Tuning a minibinder against a DUF86 protein

The target was a DUF86 domain-containing protein from Candidatus Woesearchaeota.

Target sequence: MSRIKDKIKEIETYLEELTEIVPKDLSEYAENKLIKAACERYFEKIIEATTDLAFLIISSKKLEIPQEDIDAFKILFKHEFISEELCEKLKQAKGMRNILAHQYGIIDDEIVFESLNNELEKDIKHFLKMINIF

Starting minibinder: MSDEELEELKKKQIRRVMRALEENGITSRSQAEDIFYGVLYMAAIQLKKNGLPEERLRKFRKEAEELFKRAWEEYLKRVREEEGQ

The predicted pose of the binder on its target:
């Protein structure tokens, strides 16, 4: 029974790898299609794995049986595993992963760069800390 | 940033969402919500970077959610009218 621990290690590994490749300068990020593609891929993998972890926790704690289109982060908030603010941030990050995955043509490179440097890692580490208490 | 500027930004973001729904033929509420929250993610980061206080950012998010709900309902009515002929 280590699926949760394995998923946590997977997320931590992706965060470390992302940190190694994210440029410090916006111009370097914006001008390099390979770096942008790699960073977007890591964003997607991190959010997908975080969502999977949320479902593993829901199953392990026997919370609610997921229904079609159920938001795992909302369930964790309802059961007091995470704050409303963190739930909202994770719901938004999940929406951003969907935009990146489907290429809806509404991506803002400067904002993605800001997220990669200042928001994503903080929010994901906060989530990992909160669920580790339980 | 003024309340008027925030209101215009909010409307602009909703228009961006609805355009994406139309261009991709999306009629699933869950897919539309994902697009909305992705657009909201980017807007929230920009506003935070520009110094918007957290209290005003929470208000912006709540108001954007209400505006999206109304826009979604209007969009579905248009889609159904076009199909109901």
């Amino acid at each position: 029974m280590s699926r949760i621990k394995d998923k946590i290690k997977e997320i931590e590994t992706y965060l470390e790898e992302l940190t190694e490749i994210v440029p410090k300068d916006l111009s370097e990020y914006a001008e390099n299609k390979l770096i942008k593609a790699a960073c977007e891929r890591y964003f997607e993998k991190i959010i997908e794995a975080t969502t999977d972890l949320a479902f593993l926790i829901i199953s392990s704690k026997k919370l609610e049986i997921p229904q079609e289109d159920i938001d795992a982060f909302k369930i964790l908030f309802k059961h007091e595993f995470i704050s409303e603010e963190l739930c909202e941030k994770l719901k938004q990050a999940k929406g951003m992963r969907n935009i990146l995955a489907h290429q809806y043509g509404i991506i803002d490179d400067e904002i993605v760069f800001e997220s990669l440097n200042n928001e994503l890692e903080k929010d994901i580490k906060h989530f990992l800390k909160m669920i580790n208490i339980f | 940033m003024s309340d008027e500027e925030l209101e215009e930004l909010k409307k602009k973001q909703i228009r961006r969402v609805m355009r994406a729904l139309e261009e991709n033929g999306i009629t699933s509420r869950s897919q539309a919500e994902d697009i909305f929250y992705g657009v909201l993610y980017m807007a929230a980061i920009q506003l935070k970077k520009n110094g918007l206080p957290e209290e005003r950012l929470r208000k912006f998010r709540k108001e954007a959610e209400e505006l999206f709900k109304r826009a979604w309902e209007e969009y579905l009515k248009r889609v159904r009218e076009e199909e109901g002929q």

Nothing was tested at the bench: all structures and effects on binding were a model's predictions.

We began on the binder's second helix, with serine in place of Ala44 and isoleucine in place of Lys49. As a result, predicted affinity was neither gained nor lost. Serine, like alanine, just grazed the target's Gln92. Isoleucine stayed against the target's Glu114 but gave up the salt bridge to Glu110, suggesting that bridge was dispensable. The starting design remained the current lead.

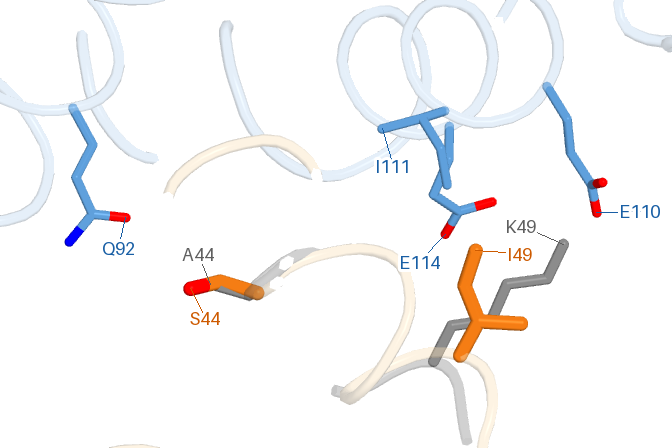
Positions 44 and 49 mutated near the target's Gln92, Glu110 and Glu114, with old side chains gray, new ones orange and target residues blue. Throughout, dashed lines are the polar contacts of just the one model drawn; the discussion ignores those that don't recur across predictions.

Next came valine in place of Ile35 and asparagine in place of Gly38. The computed effect on binding was strongly negative, and no reliable pose emerged. Ile35 had rested on the target's Tyr104, while Gly38 lay near its Gly95, Met96 and Ile99. Perhaps a side chain had no room there, though the shortened residue 35 could also have been responsible.

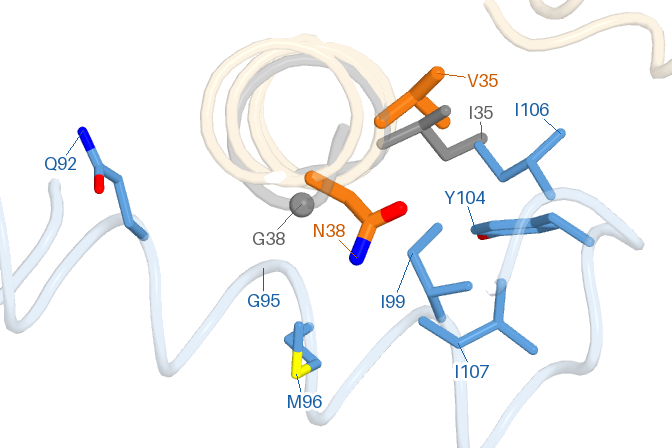
Valine at 35 and asparagine at 38, with the target's Gly95, Met96, Ile99 and Tyr104.

My read on tryptophan in place of Arg16 with isoleucine in place of Tyr41: probably a large loss in affinity, as the model could not place the binder confidently. Arg16 had only brushed the target's Ile106. Tyr41, however, had nestled among the target's Phe43, Gln92, Ala93 and Met96 and hydrogen-bonded to Ser115, making it the likelier culprit.

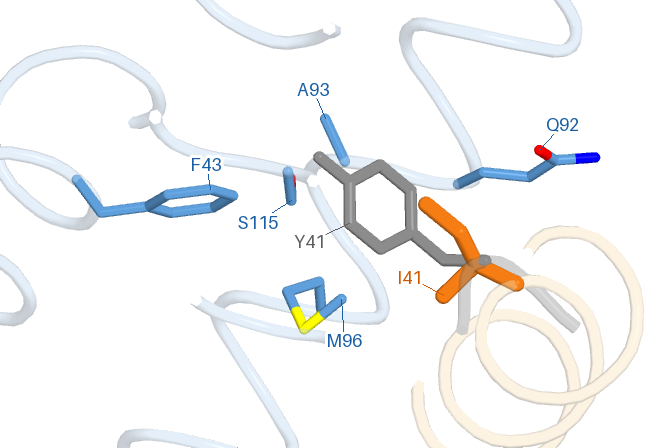
Isoleucine at 41, with the target's Phe43, Met96 and Ser115.

Looking at methionine in place of Ala20 and serine in place of Tyr37, the predicted verdict was unfavorable. Methionine reached from the first helix to the target's Ile99 and Tyr104. Serine kept contact with the target's Gln92 but lost tyrosine's packing and hydrogen bond with Lys91, which may have outweighed the new contacts.

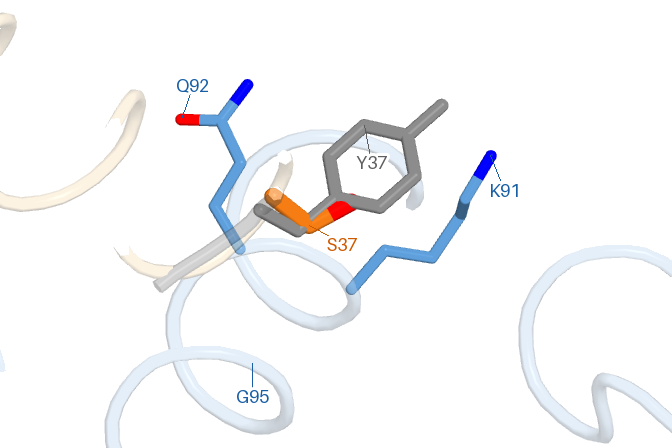
Serine at 37, beside the target's Lys91 and Gln92.

With leucine in place of Ile45 and serine in place of Arg58, modelled affinity was lost. Position 58, on the third helix, had no lasting target contact either way. Leucine still met the target's Ile111, Ser115 and Glu119 but no longer Glu114, hinting that side-chain shape mattered here.

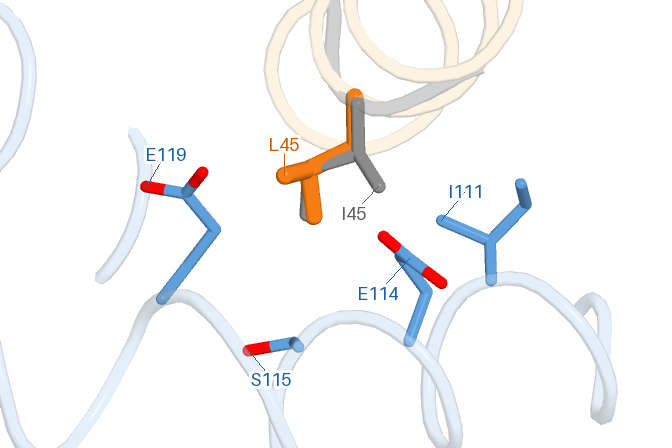
Leucine at 45, with the target's Ile111, Glu114, Ser115 and Glu119.

Another mutant paired leucine in place of Ile45 with asparagine in place of Lys49. The predicted effect on binding was sharply negative. This time leucine kept all of isoleucine's partners, and asparagine dropped the salt bridge to the target's Glu110. That bridge had gone before without apparent cost, so the contacts didn't explain a fall this large.

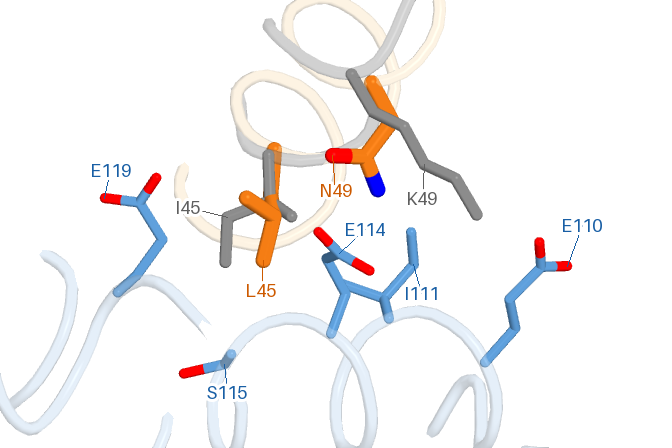
Leucine at 45 and asparagine at 49, near the target's Glu110, Ile111 and Glu114.

Here was my read on proline in place of Tyr41 and glutamate in place of Lys48: probably a loss in affinity. Of the tyrosine's target partners, proline kept only Gln92, and the binder's Met42 and Ile45 shed contacts too, perhaps because proline distorts helices. Glutamate escaped the target's like-charged Lys89 and Lys122 but forfeited the salt bridge to Glu119.

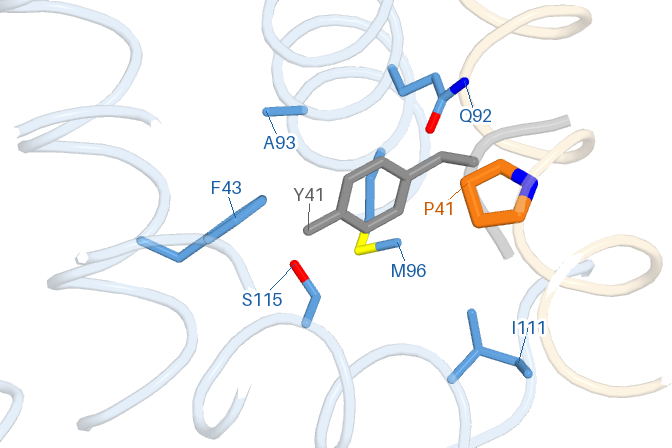
Proline at 41, with the target's Phe43, Gln92 and Met96.

For tryptophan in place of Tyr41 and leucine in place of Lys49, the computed verdict was very unfavorable. Tryptophan reached the target's Val112 but lost Ala93 and the hydrogen bond to Ser115, while leucine lost the bridge to the target's Glu110. An aromatic ring alone seemed insufficient at 41; tyrosine's size and hydroxyl may both have counted.

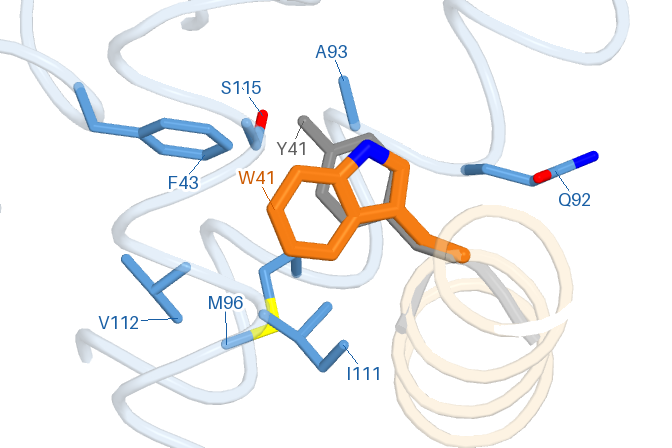
Tryptophan at 41, among the target's Phe43, Met96, Val112 and Ser115.

As a result of lysine in place of Tyr41 and glutamate in place of Lys48, much predicted affinity was lost. The new lysine took over the salt bridge to the target's Glu119 but left Phe43, Ala93 and Ser115 behind. The new glutamate sat near that same Glu119, where it would be repelled. A flexible, charged chain was probably a poor fit for this partly hydrophobic pocket.

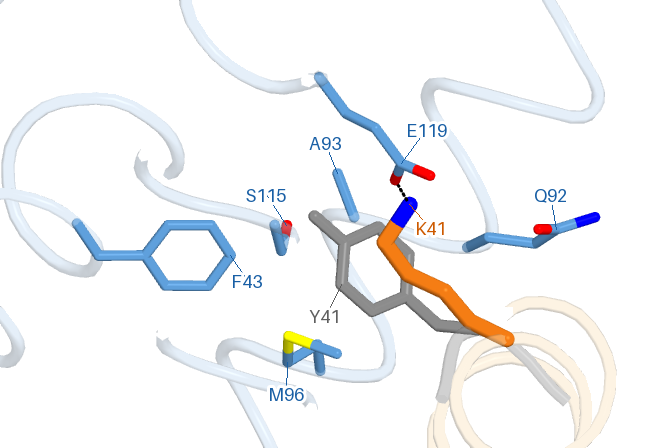
Lysine at 41, with the target's Met96, Ser115 and Glu119.

The modelled effect of glutamine in place of Asp34 and tyrosine in place of Arg58 was positive, and this mutant became the current lead. Glutamine still lay against the target's Asn98, though without aspartate's hydrogen bond to it or salt bridge to Lys94. Tyrosine merely skimmed the target's Glu84. Nearby, the binder's Ser30 and Gln31 gained hydrogen bonds to the target's Glu68 and Tyr104, respectively. The second helix may have seated better, but neither mutation could be credited alone.

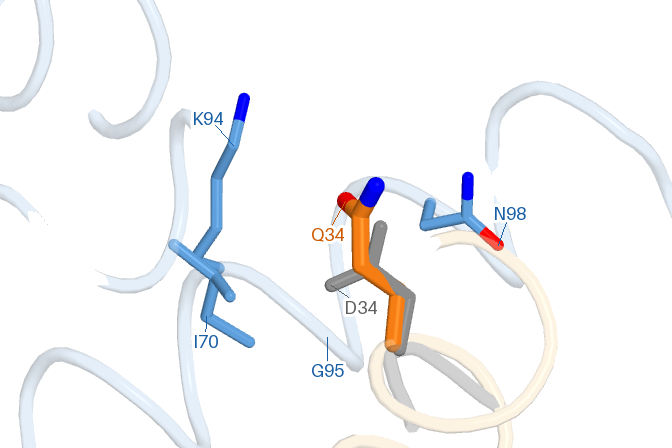
Glutamine at 34, near the target's Ile70, Lys94 and Asn98.

On that background, my read on isoleucine in place of Val39 and isoleucine in place of Lys62 was probably no real difference in affinity. The larger residue 39 settled onto the target's Ile106, but residue 62 lost its salt bridge to the target's Glu84, and the binder's Met42 left the target's Ile107 and Asp108. Gains and losses may have cancelled.

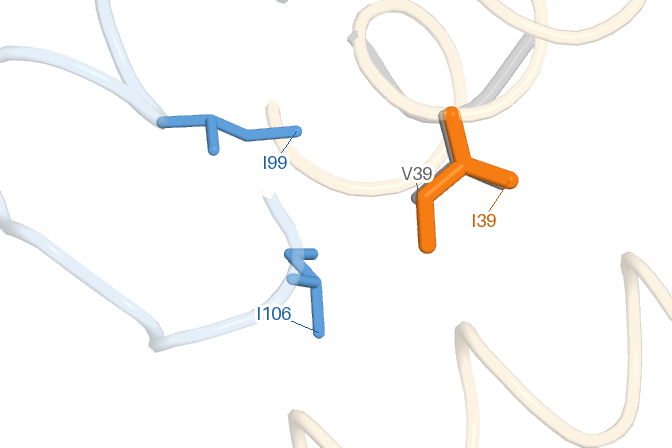
Isoleucine at 39, with the target's Ile99 and Ile106.

Turning to serine in place of Ile45 and arginine in place of Lys49, the predicted verdict was heavily unfavorable. Arginine made a salt bridge to the target's Glu110, which lysine lacked in the current lead. But where isoleucine had spanned the target's Ile111, Glu114, Ser115 and Glu119, serine hardly reached Ile111. The added charge pair apparently could not replace that packing.

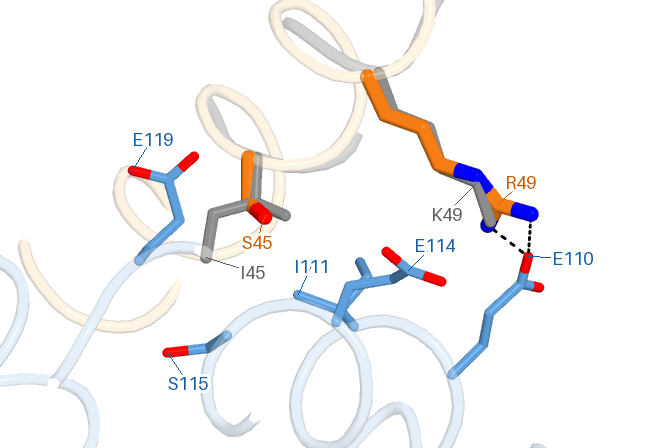
Serine at 45 and arginine at 49, facing the target's Glu110, Ile111 and Glu114.

With valine in place of Ala20 and proline in place of Glu54, computed affinity was gained, and this mutant took over as the current lead. Valine turned alanine's glancing contact with the target's Tyr104 and Ile106 into real hydrophobic packing. Proline made no steady target contact, but it removed a negative charge near the target's Glu85. Either mutation, or both, could have helped.

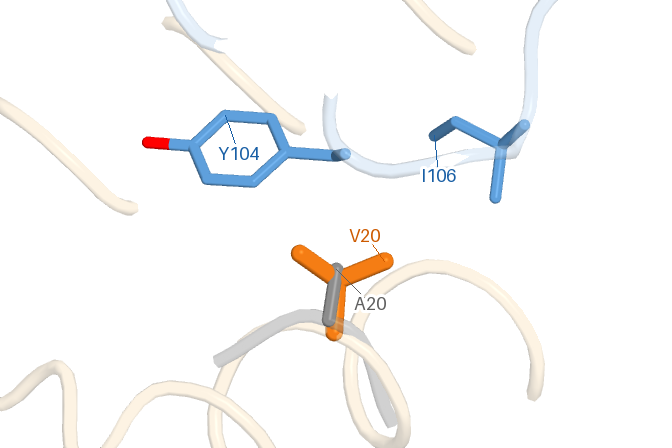
Valine at 20, against the target's Tyr104 and Ile106.

The predicted effect of glutamate in place of Ser30 and arginine in place of Gln46 was neutral. Arginine stayed on the target's Ile111 and added salt bridges to Asp108 and Glu110. Glutamate, meanwhile, traded serine's hydrogen bond to the target's Glu68 for a like-charge pairing, possibly offsetting any benefit.

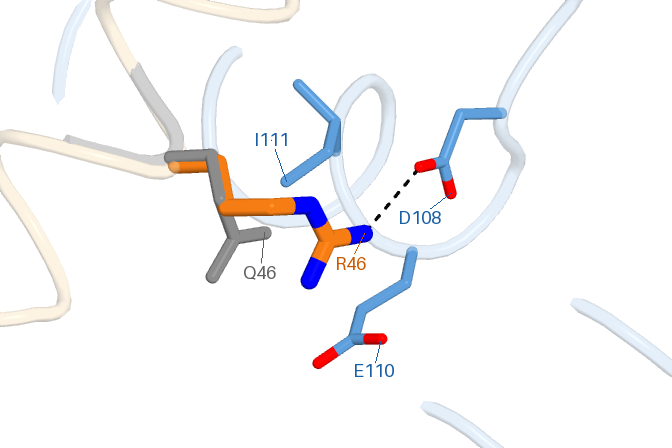
Arginine at 46, with the target's Asp108, Glu110 and Ile111.

What about leucine in place of Ile45 and phenylalanine in place of Tyr58? My read was a probable loss in affinity. Leucine retained isoleucine's partners, and phenylalanine lost only a faint contact with the target's Glu84, so the contacts explained little. Still, every mutant carrying Leu45 had fallen behind, suggesting a preference for isoleucine's branching.

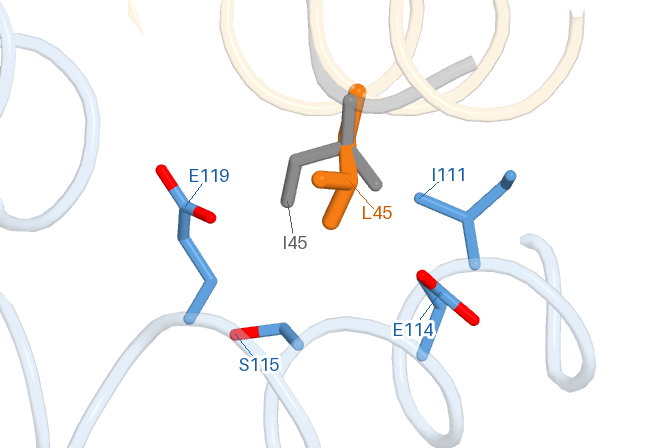
Leucine at 45, beside the target's Ile111, Glu114, Ser115 and Glu119.

Looking at asparagine in place of Ala44 and arginine in place of Gln46, the modelled verdict was neutral. Asparagine hydrogen-bonded to the target's Gln92 and arginine paired with its Asp108, while the binder's Lys62 lost its bridge to the target's Glu84. Once more, extra polar contacts brought no net benefit, perhaps because water competes for such groups.

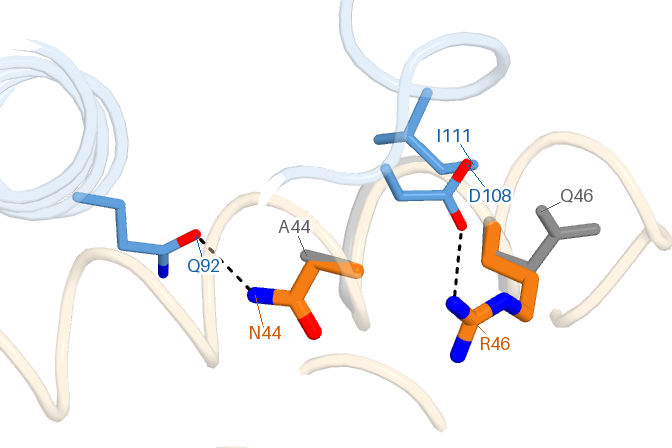
Asparagine at 44 and arginine at 46, with the target's Gln92, Asp108 and Ile111.

As a result of arginine in place of Tyr41 and histidine in place of Lys62, predicted affinity fell steeply. Arginine preserved the hydrogen bond to the target's Ser115 but missed Phe43, and the binder's Met42 came off the target's Met96. Histidine lost the bridge to the target's Glu84, but an earlier mutant had tolerated that, pointing suspicion at position 41.

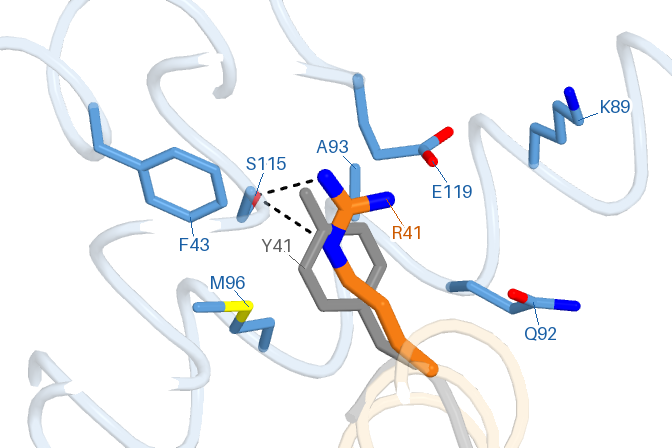
Arginine at 41, among the target's Phe43, Met96 and Ser115.

The computed effect of arginine in place of Tyr41 with arginine in place of Tyr58 was strongly negative. Residue 58 lost its light touch on the target's Glu84. Arg41 again reached the target's Ser115 but not Phe43, and the binder's Met42 again left the target's Met96. The repetition suggested that the hydrogen bond was not enough without the ring.

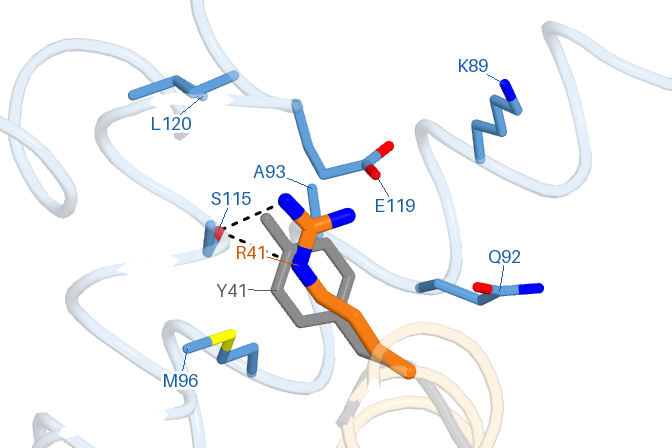
Arginine at 41, with the target's Gln92, Met96 and Ser115.

My read on threonine in place of Arg16 and glycine in place of Gln46: probably no real difference in affinity. Threonine leaned on the target's Ile106 as arginine had, and glycine gave up most of the contact with the target's Ile111. Neither original side chain seemed essential, and the current lead stayed.

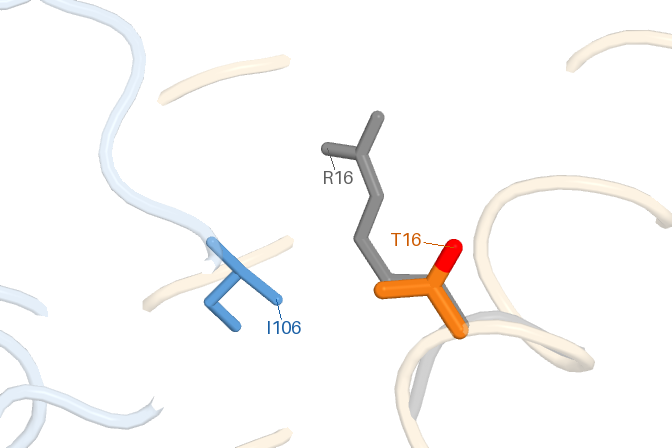
Threonine at 16, next to the target's Ile106.

The best design therefore carried valine in place of Ala20, glutamine in place of Asp34, proline in place of Glu54 and tyrosine in place of Arg58. It was predicted to bind far better than the starting design, with a confidently modelled interface.

Final sequence: MSDEELEELKKKQIRRVMRVLEENGITSRSQAEQIFYGVLYMAAIQLKKNGLPPERLYKFRKEAEELFKRAWEEYLKRVREEEGQ

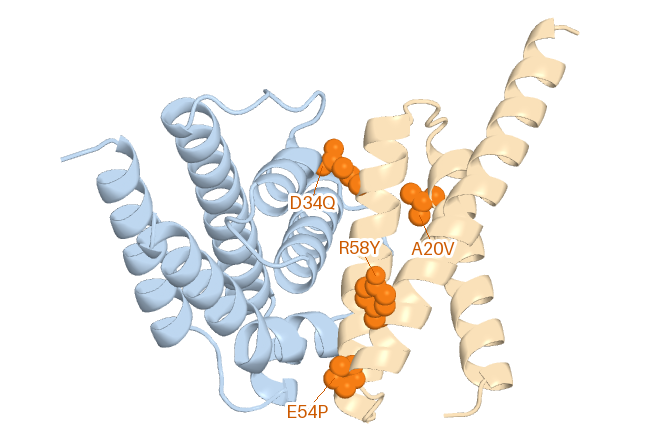
The final complex, with the target pale blue, the binder pale orange and the side chains that differ from the start as orange spheres.

So what did this target want? Remembering that mutations always came in pairs, the predictions favored a close-fitting second helix. Its center was Tyr41, with a ring against the target's Phe43 and Met96 and a hydroxyl for Ser115; every mutant replacing it fell behind. They also favored isoleucine at 45, over the target's Ile111 and Ser115, and more tentatively the binder's Ile35, Tyr37 and Gly38.

Around that center, the predictions favored a compact hydrophobic residue at 20 for the target's Tyr104 and Ile106, and uncharged residues at 34, 54 and 58, although their separate contributions remained unknown. Binder positions 44 and 46 looked tolerant. The things to avoid were charged or differently shaped residues at 41, leucine or serine at 45, and giving up snug packing for another salt bridge.